Engineer: What surface does the binder cover on this target, a cobalamin adenosyltransferase from Bacteria candidate phyla?

Analyst: An exposed strand edge, its neighbouring loops and the flanking helices, with hydrophobic patches bordered by charges. All structures and rankings here are computed, not measured.

Engineer: The target sequence is: MKEKVDYSKIKKALEASEKKAAELGIAVSTAIVDQYGDLVGFSRMEGAIKISPKFAISKAYTAGTIGMATADMAAYAGEGKPYQGMTDLFGGELTVIAGGLPVKDGNKLVGGVGVGGSSDVSQDVECAQAALAVLS

The starting minibinder is: MTKTYILPYPPETPNGSSYTVIFEYGDLTYRVEIEDEDGDIYMTIYIEAEGEASEEEEEELEEMLEIFLEIIVEQLKRRRRRRR

Predicted structure:
């Protein structure tokens, strides 16, 4: 049985990412996808760079469908690695750029969250972690 | 500070041929309906709440709607493939 999307929890998760970004002095876009990789929530802070929505959505999609943090994906996509060139597959929907986290209910993958907007991708991860804390 | 939100309302089933969202920007609220009729994409925008927006903010809203449309079109393509 598929669970319905909780509108209030989604909005609170987006707000948690935005609060973390403000604390870090950056502006970001945040995306949340369901277990099929379909968008269920998105936000863009004023001043977030124009490419940040696409980064956030790609990171959320990757983590939400693969079930792995996008930062960890780099170990599998490097030269000579099993997934080398994976970012060229599926119309460019996948990314190994840090900032995407899987959302799990126990051991079950139920979605993903992604954040884009900082030149320091560890800050994107911090914002995604803030959103994830609300979602879990 | 003005924030942009895109929130699906109500969530479609994963294999639905349509996608409806609430697009919030300050006091402005749109309901955006996108439907895929066998590869023909139709978009309808309803103003649910009016707000004031500068020329610069209107340009940002247009850019966000274009990005959103691109993403949702791809989602609808994936939904169609799942139904096959």
């Amino acid at each position: 049985m598929k669970e319905k999307v909780d509108y209030s929890k989604i909005k609170k998760a987006l707000e948690a990412s935005e609060k973390k970004a403000a604390e870090l002095g950056i502006a970001v876009s945040t995306a949340i996808v369901d277990q099929y990789g379909d968008l269920v929530g998105f936000s863009r802070m004023e001043g977030a760079i124009k490419i940040s929505p696409k980064f956030a959505i790609s990171k959320a999609y990757t983590a939400g469908t693969i079930g792995m943090a996008t930062a960890d994906m780099a170990a599998y996509a490097g030269e000579g690695k099993p997934y080398q060139g994976m970012t060229d597959l599926f119309g460019g929907e996948l990314t190994v750029i840090a900032g995407g986290l899987p959302v799990k209910d126990g051991n079950k993958l139920v979605g993903g969250v992604g954040v884009g907007g900082s030149s320091d991708v560890s800050q994107d991860v911090e914002c995604a972690q803030a959103a994830l804390a609300v979602l879990s | 500070m003005t924030k942009t939100y895109i929130l699906p309302y109500p969530p479609e089933t994963p294999n639905g041929s349509s996608y409806t969202v609430i697009f919030e920007y300050g006091d402005l609220t749109y309901r955006v309906e996108i439907e895929d009729e066998d590869g023909d994409i139709y978009m309808t925008i309803y103003i649910e709440a009016e707000g004031e927006a500068s020329e610069e903010e209107e340009e940002e809203l247009e850019e966000m709607l274009e990005i959103f449309l691109e993403i949702i079109v791809e989602q609808l393509k994936r939904r169609r493939r799942r139904r096959r």

How do they meet?

Analyst: The binder's first strand pairs with the target's at Phe42 and Arg44. Its helix lies across target Leu39, Phe42 and Ile57, with salt bridges to Arg44 and Lys50 near one end and Asp38 and Glu93 near the other.

Engineer: The first candidate has methionine in place of Gln75 and isoleucine in place of Arg79, both in the binder's helix.

Analyst: It ranks far lower, with no reliable placement on the target. Gln75 hydrogen-bonds to target Leu39's backbone and Arg79 pairs with target Asp38. Neither hydrophobic replacement can do that, which may explain the drop.

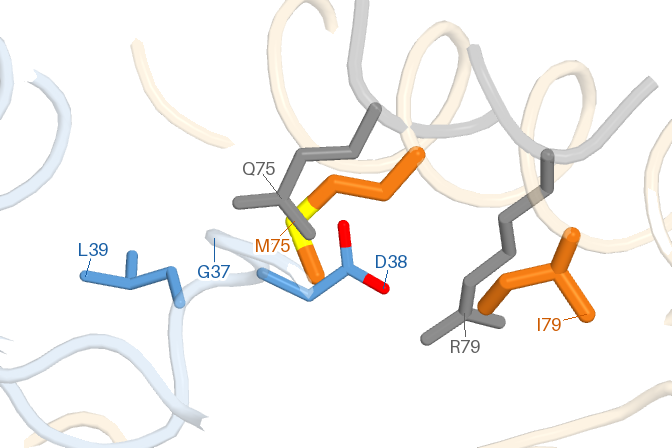
Methionine and isoleucine at binder positions 75 and 79 near target Asp38 and Leu39, with old side chains gray, new ones orange and target residues blue. Here and below, any dashes link polar atoms that lie close in one sampled model; the description keeps to bonds found in a majority of the models.

Engineer: What about serine in place of Met1, with leucine in place of Pro8?

Analyst: That ranks higher and becomes the working design, with both changes. Position 1 still only brushes target Glu46. Leu8 keeps proline's contact with target Val40, reaches Leu39 and adds a backbone hydrogen bond to Val40. Proline lacks a backbone NH, so extended strand pairing is the likelier cause.

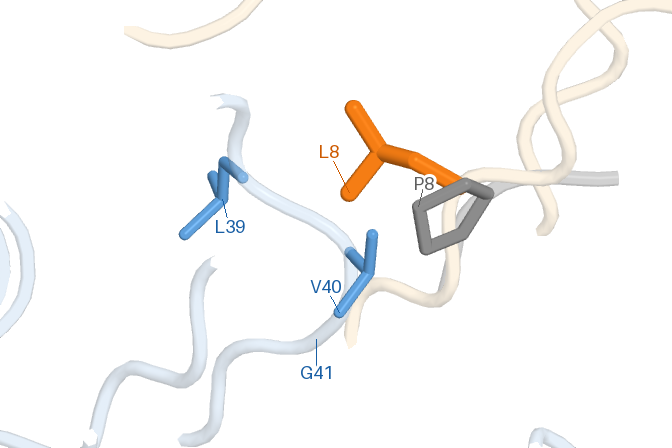
Leucine in place of Pro8, beside target Leu39, Val40 and Gly41.

Engineer: Isoleucine in place of Phe68, and tyrosine in place of Gln75?

Analyst: The pair ranks lower. Tyr75 preserves glutamine's contacts and adds a hydrogen bond to target Asp38, but the smaller Ile68 loses the ring's hold on target Leu39, Phe42 and Ile57. That lost hydrophobic packing may be the cost.

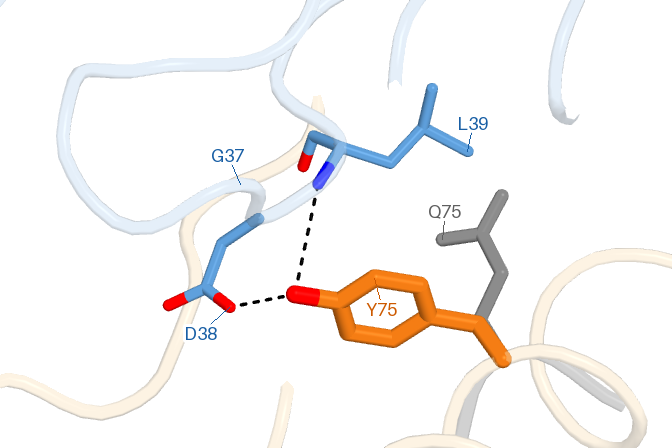
Tyrosine in place of Gln75 near target Asp38 and Leu39, with the old binder overlaid on the new pose.

Engineer: Suppose we put isoleucine in place of Glu63 and lysine in place of Arg78.

Analyst: It ranks lower. Glu63's salt bridge to target Lys50 disappears, and Lys78 hardly reaches target Asp38, arginine's partner. Binder Arg79 picks up Asp38, apparently without making up the difference.

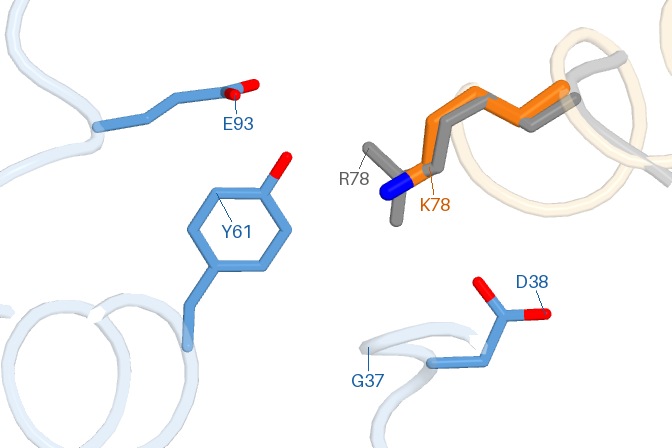
Lysine in place of Arg78, with target Asp38, Tyr61 and Glu93.

Engineer: And just tyrosine in place of Phe68?

Analyst: Far lower. The ring still meets target Leu39, Phe42 and Ile57, although binder Ile71 slips off Leu39. The contacts hardly explain so large a fall; plausibly the added hydroxyl is unwelcome in this oily patch.

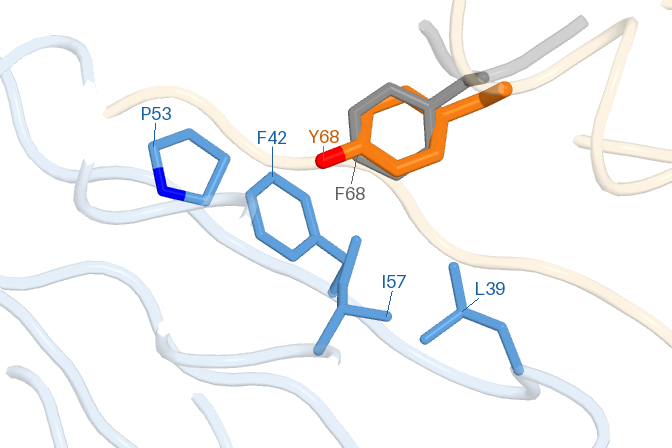
Tyrosine in place of Phe68, among target Leu39, Phe42, Pro53 and Ile57.

Engineer: How about tyrosine in place of Ser1 and valine in place of Glu24?

Analyst: The ranking is about level, so the working design stays. Tyr1 turns a glancing contact with target Glu46 into a backbone hydrogen bond, while Val24, in the binder's second strand, gives up a salt bridge to target Lys11. These may cancel, or neither may matter much.

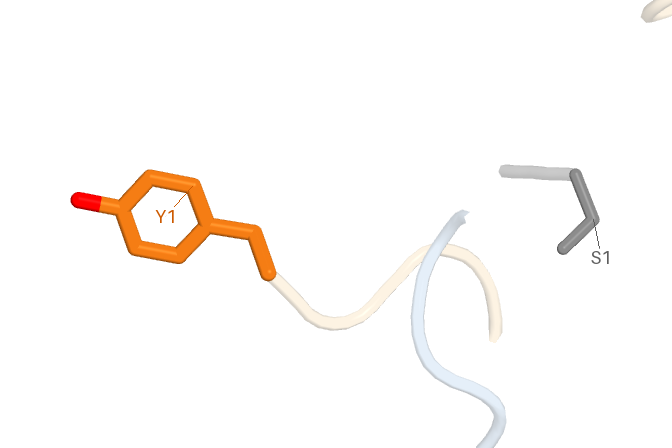
Tyrosine in place of Ser1, with the old binder overlaid on the new pose and no target residue close enough to draw.

Engineer: Tyrosine in place of Leu8, together with aspartate in place of Glu60?

Analyst: This ranks lower, and the binder shifts. Tyr8 rests against target Tyr7, abandoning Leu39 and the pairing with Val40. In the helix, Asp60 lacks glutamate's salt bridge to target Arg44. Either change could be responsible.

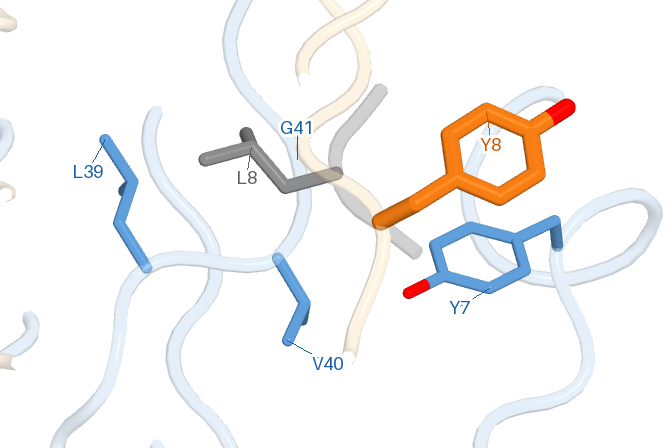
Tyrosine in place of Leu8, with target Tyr7, Leu39 and Val40.

Engineer: What if threonine goes in place of Ile6 and alanine in place of Leu8?

Analyst: The candidate ranks far lower. The binder moves, losing its backbone bonds to target Val40, Phe42 and Arg44; Thr6 only grazes target Lys11, and Ala8 target Tyr7. Strand pairing seems to need hydrophobic side chains supporting it.

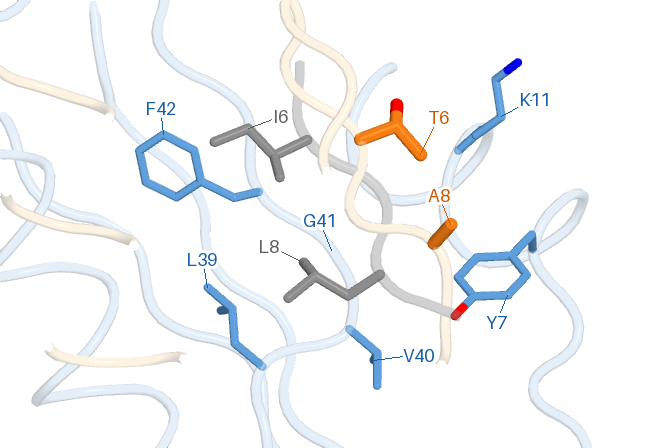
Threonine and alanine at binder positions 6 and 8, near target Tyr7, Lys11, Val40 and Phe42.

Engineer: Consider tyrosine in place of Lys3 and isoleucine in place of Pro10, in the loops flanking that strand.

Analyst: They rank lower. Tyr3 trades a salt bridge with target Glu18 for contact with Met45. Ile10 swaps proline's packing against target Tyr7 for a hydrogen bond from its backbone. It is unclear which exchange costs more.

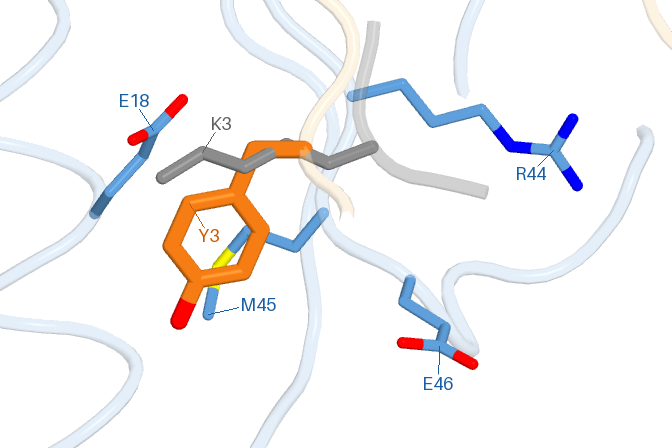
Tyrosine in place of Lys3, with target Glu18 and Met45.

Engineer: Arginine in place of Tyr9, alone?

Analyst: Lower. The binder's ring lies against target Tyr7, whereas arginine finds no lasting partner, suggesting that this aromatic contact is useful. Binder Glu63 also loses its bridge to target Lys50.

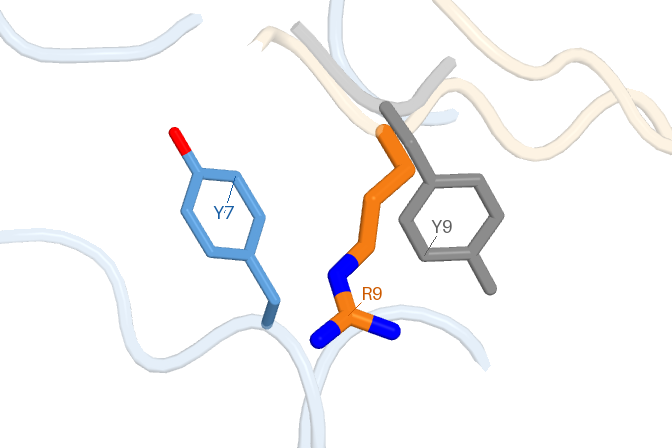
Arginine in place of Tyr9, beside target Tyr7.

Engineer: What does aspartate in place of Glu60 do by itself?

Analyst: It ranks higher and joins the working design. The shorter acid keeps the salt bridge to target Arg44, while binder Ser1 and Thr2 gain contacts with Arg44, and Ser1 bonds to target Ala48's backbone. Perhaps aspartate holds the arginine where the binder's N-terminus can settle around it. This also points to Tyr8 as the problem in the earlier pairing.

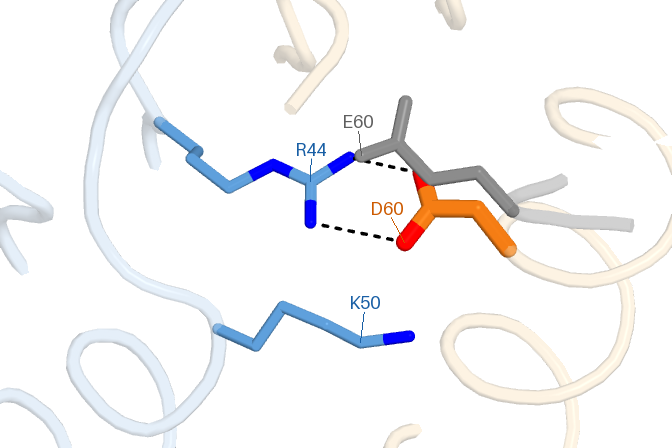
Aspartate in place of Glu60, with target Arg44 and Lys50.

Engineer: Then valine in place of Asp60?

Analyst: That one ranks lower. Valine cannot pair with target Arg44, and binder Ser1 lets go of target Arg44, Gly47 and Ala48. The acid seems to organize this whole corner.

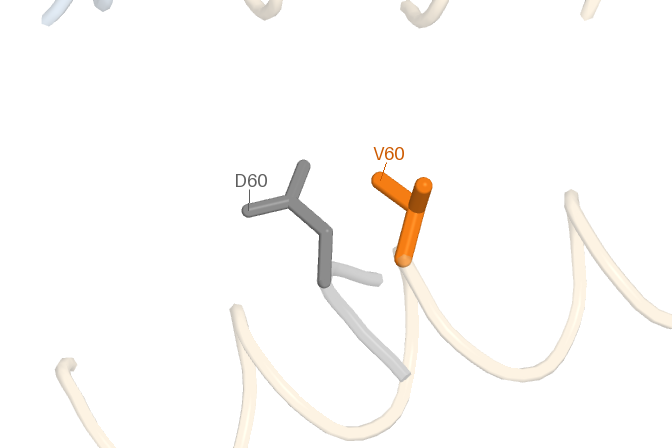
Valine in place of Asp60, with the old binder overlaid on the new pose and no target residue close enough to draw.

Engineer: Glutamate in place of Tyr19, in the second strand, plus leucine in place of Arg78?

Analyst: The ranking falls far lower, and the pose changes. Tyr19's faint contact with target Asp38 goes, as does Arg78's salt bridge to it; leucine merely skims target Glu93. Adding an acid while removing a base probably suits this acidic patch poorly.

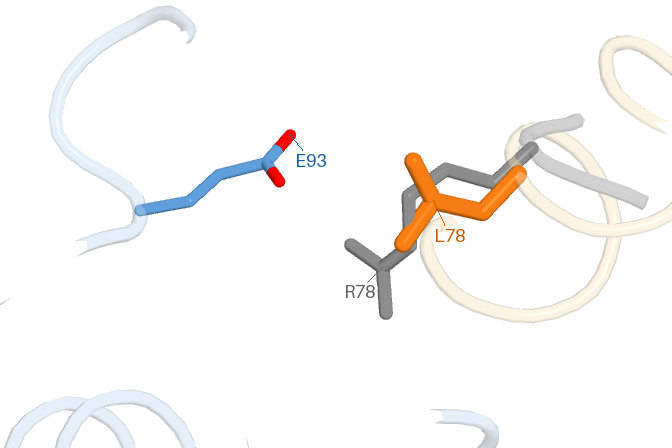
Leucine in place of Arg78 near target Glu93, with the old binder overlaid on the new pose.

Engineer: Valine in place of Ile6, with glutamate in place of Asp60?

Analyst: Together they rank lower. Val6 retains isoleucine's backbone bond and packing with target Phe42. Glu60, however, scarcely meets target Arg44, and the binder's N-terminus loosens. Reversing the aspartate change is the likelier cause.

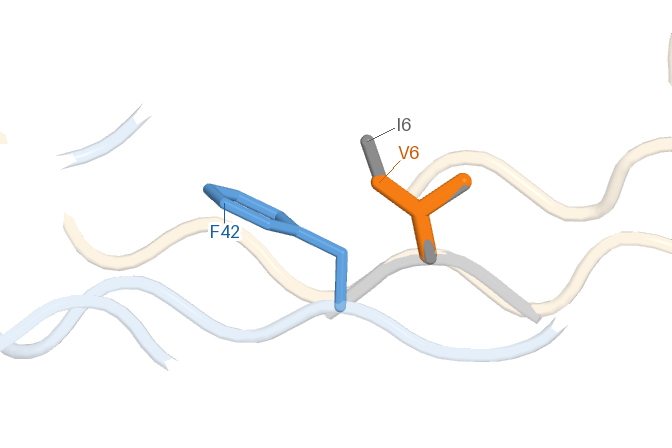
Valine in place of Ile6, beside target Phe42.

Engineer: How do glycine in place of Ser1 and lysine in place of Ile6 fare?

Analyst: They rank far lower, and no dependable pose emerges. Glycine removes the serine side chain from beside target Arg44 and Ala48, and lysine puts a charge where isoleucine covers target Phe42. Either could unsettle the interface.

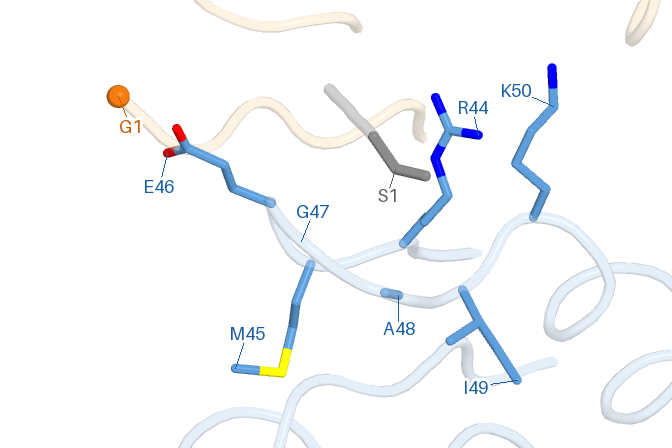
Glycine in place of Ser1 near target Arg44, Gly47 and Ala48, with the variant overlaid on the earlier pose.

Engineer: Valine in place of Ile6 again, now with phenylalanine in place of Leu7?

Analyst: This combination ranks higher, and both changes enter the working design. Val6 holds target Phe42 as before. Where leucine makes only glancing contacts, Phe7 nestles against Ile10, Lys11 and Leu14 on a target helix. The larger ring plausibly fills that space better, though it never appears as a lone change.

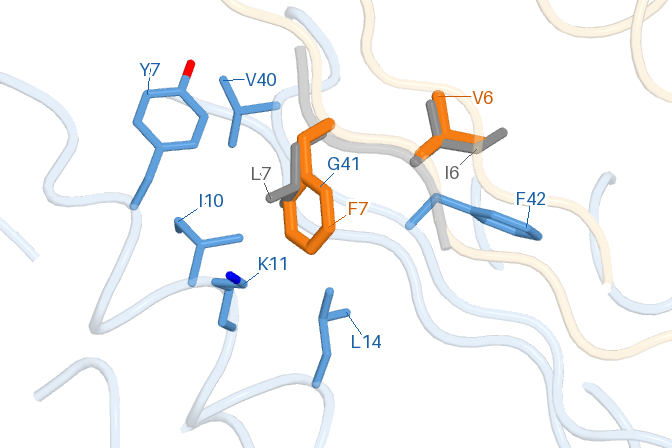
Phenylalanine and valine at binder positions 7 and 6, with target Ile10, Lys11, Leu14 and Phe42.

Engineer: Lysine in place of Glu74, in the helix?

Analyst: The ranking is essentially unchanged, so Glu74 stays. A like-charge encounter with target Glu93 becomes a salt bridge, yet brings no clear gain. The contacts don't say why; surrounding water may screen the pair.

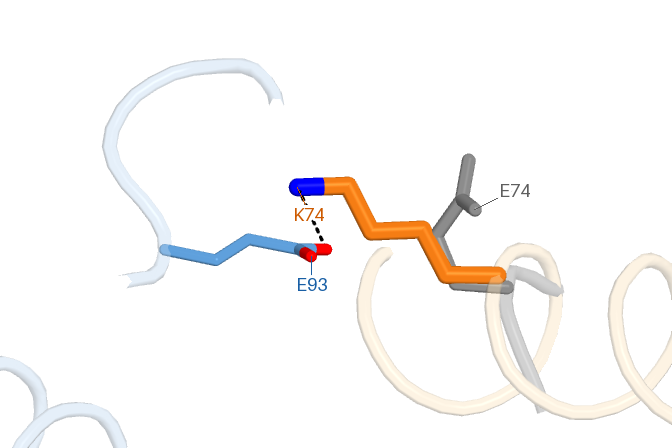
Lysine in place of Glu74, beside target Glu93.

Engineer: Leucine in place of Asp60 and glutamine in place of Arg78?

Analyst: That candidate ranks far lower. The salt bridges these positions make to target Arg44 and Asp38 both vanish, and Gln78 only brushes target Tyr61 and Glu93. Neutral side chains apparently cannot anchor the two ends of this helical contact.

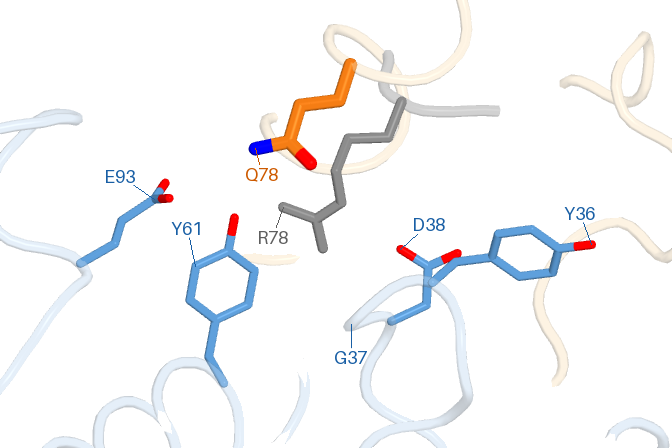
Glutamine in place of Arg78, with target Asp38, Tyr61 and Glu93.

Engineer: And histidine in place of Tyr9, with threonine in place of Asp60?

Analyst: It ranks far lower. His9 still lies against target Tyr7, but Thr60 loses target Arg44, and binder Ser1 leaves target Gly47 and Ala48. That echoes valine at 60, although the smaller ring may contribute too.

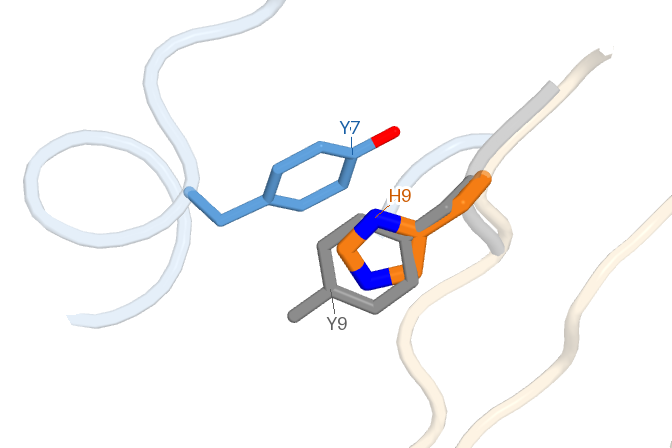
Histidine in place of Tyr9, beside target Tyr7.

Engineer: Which design comes out best overall?

Analyst: The one carrying Ser1, Val6, Phe7, Leu8 and Asp60. It ranks far higher than the start, with a confidently predicted interface: STKTYVFLYPPETPNGSSYTVIFEYGDLTYRVEIEDEDGDIYMTIYIEAEGEASEEEEEDLEEMLEIFLEIIVEQLKRRRRRRR

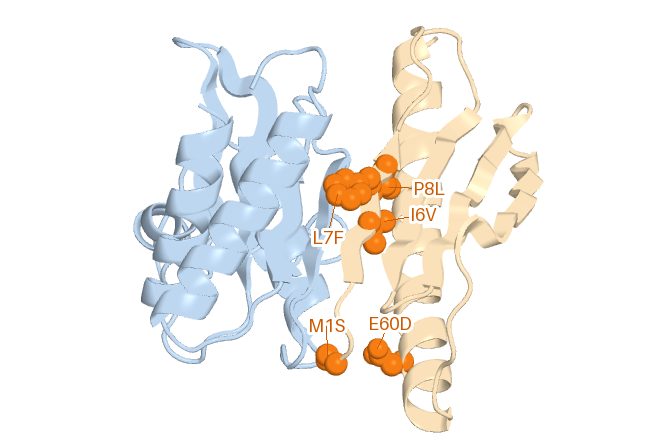
The final complex, with the target pale blue, the binder pale orange and side chains that differ from the start as orange spheres.

Engineer: So what does this target want from a binder?

Analyst: The predictions favor a strand paired with target Val40, Phe42 and Arg44, carrying a branched hydrophobic residue at binder position 6, phenylalanine at 7, leucine at 8 and tyrosine at 9. On the helix, they favor Phe68 against target Leu39, Phe42 and Ile57, a hydrogen-bonding side chain at 75 for Leu39's backbone, and arginine at 78 for target Asp38. Aspartate at 60 suits target Arg44, with binder Ser1 settled nearby.

They argue against a hydroxyl on the ring at 68 and neutral residues at 60. Less certainly, since these come from paired changes, they disfavor polar residues at 6, proline, alanine or tyrosine at 8, and replacing Arg78. An extra salt bridge, as at 74, need not improve predicted binding.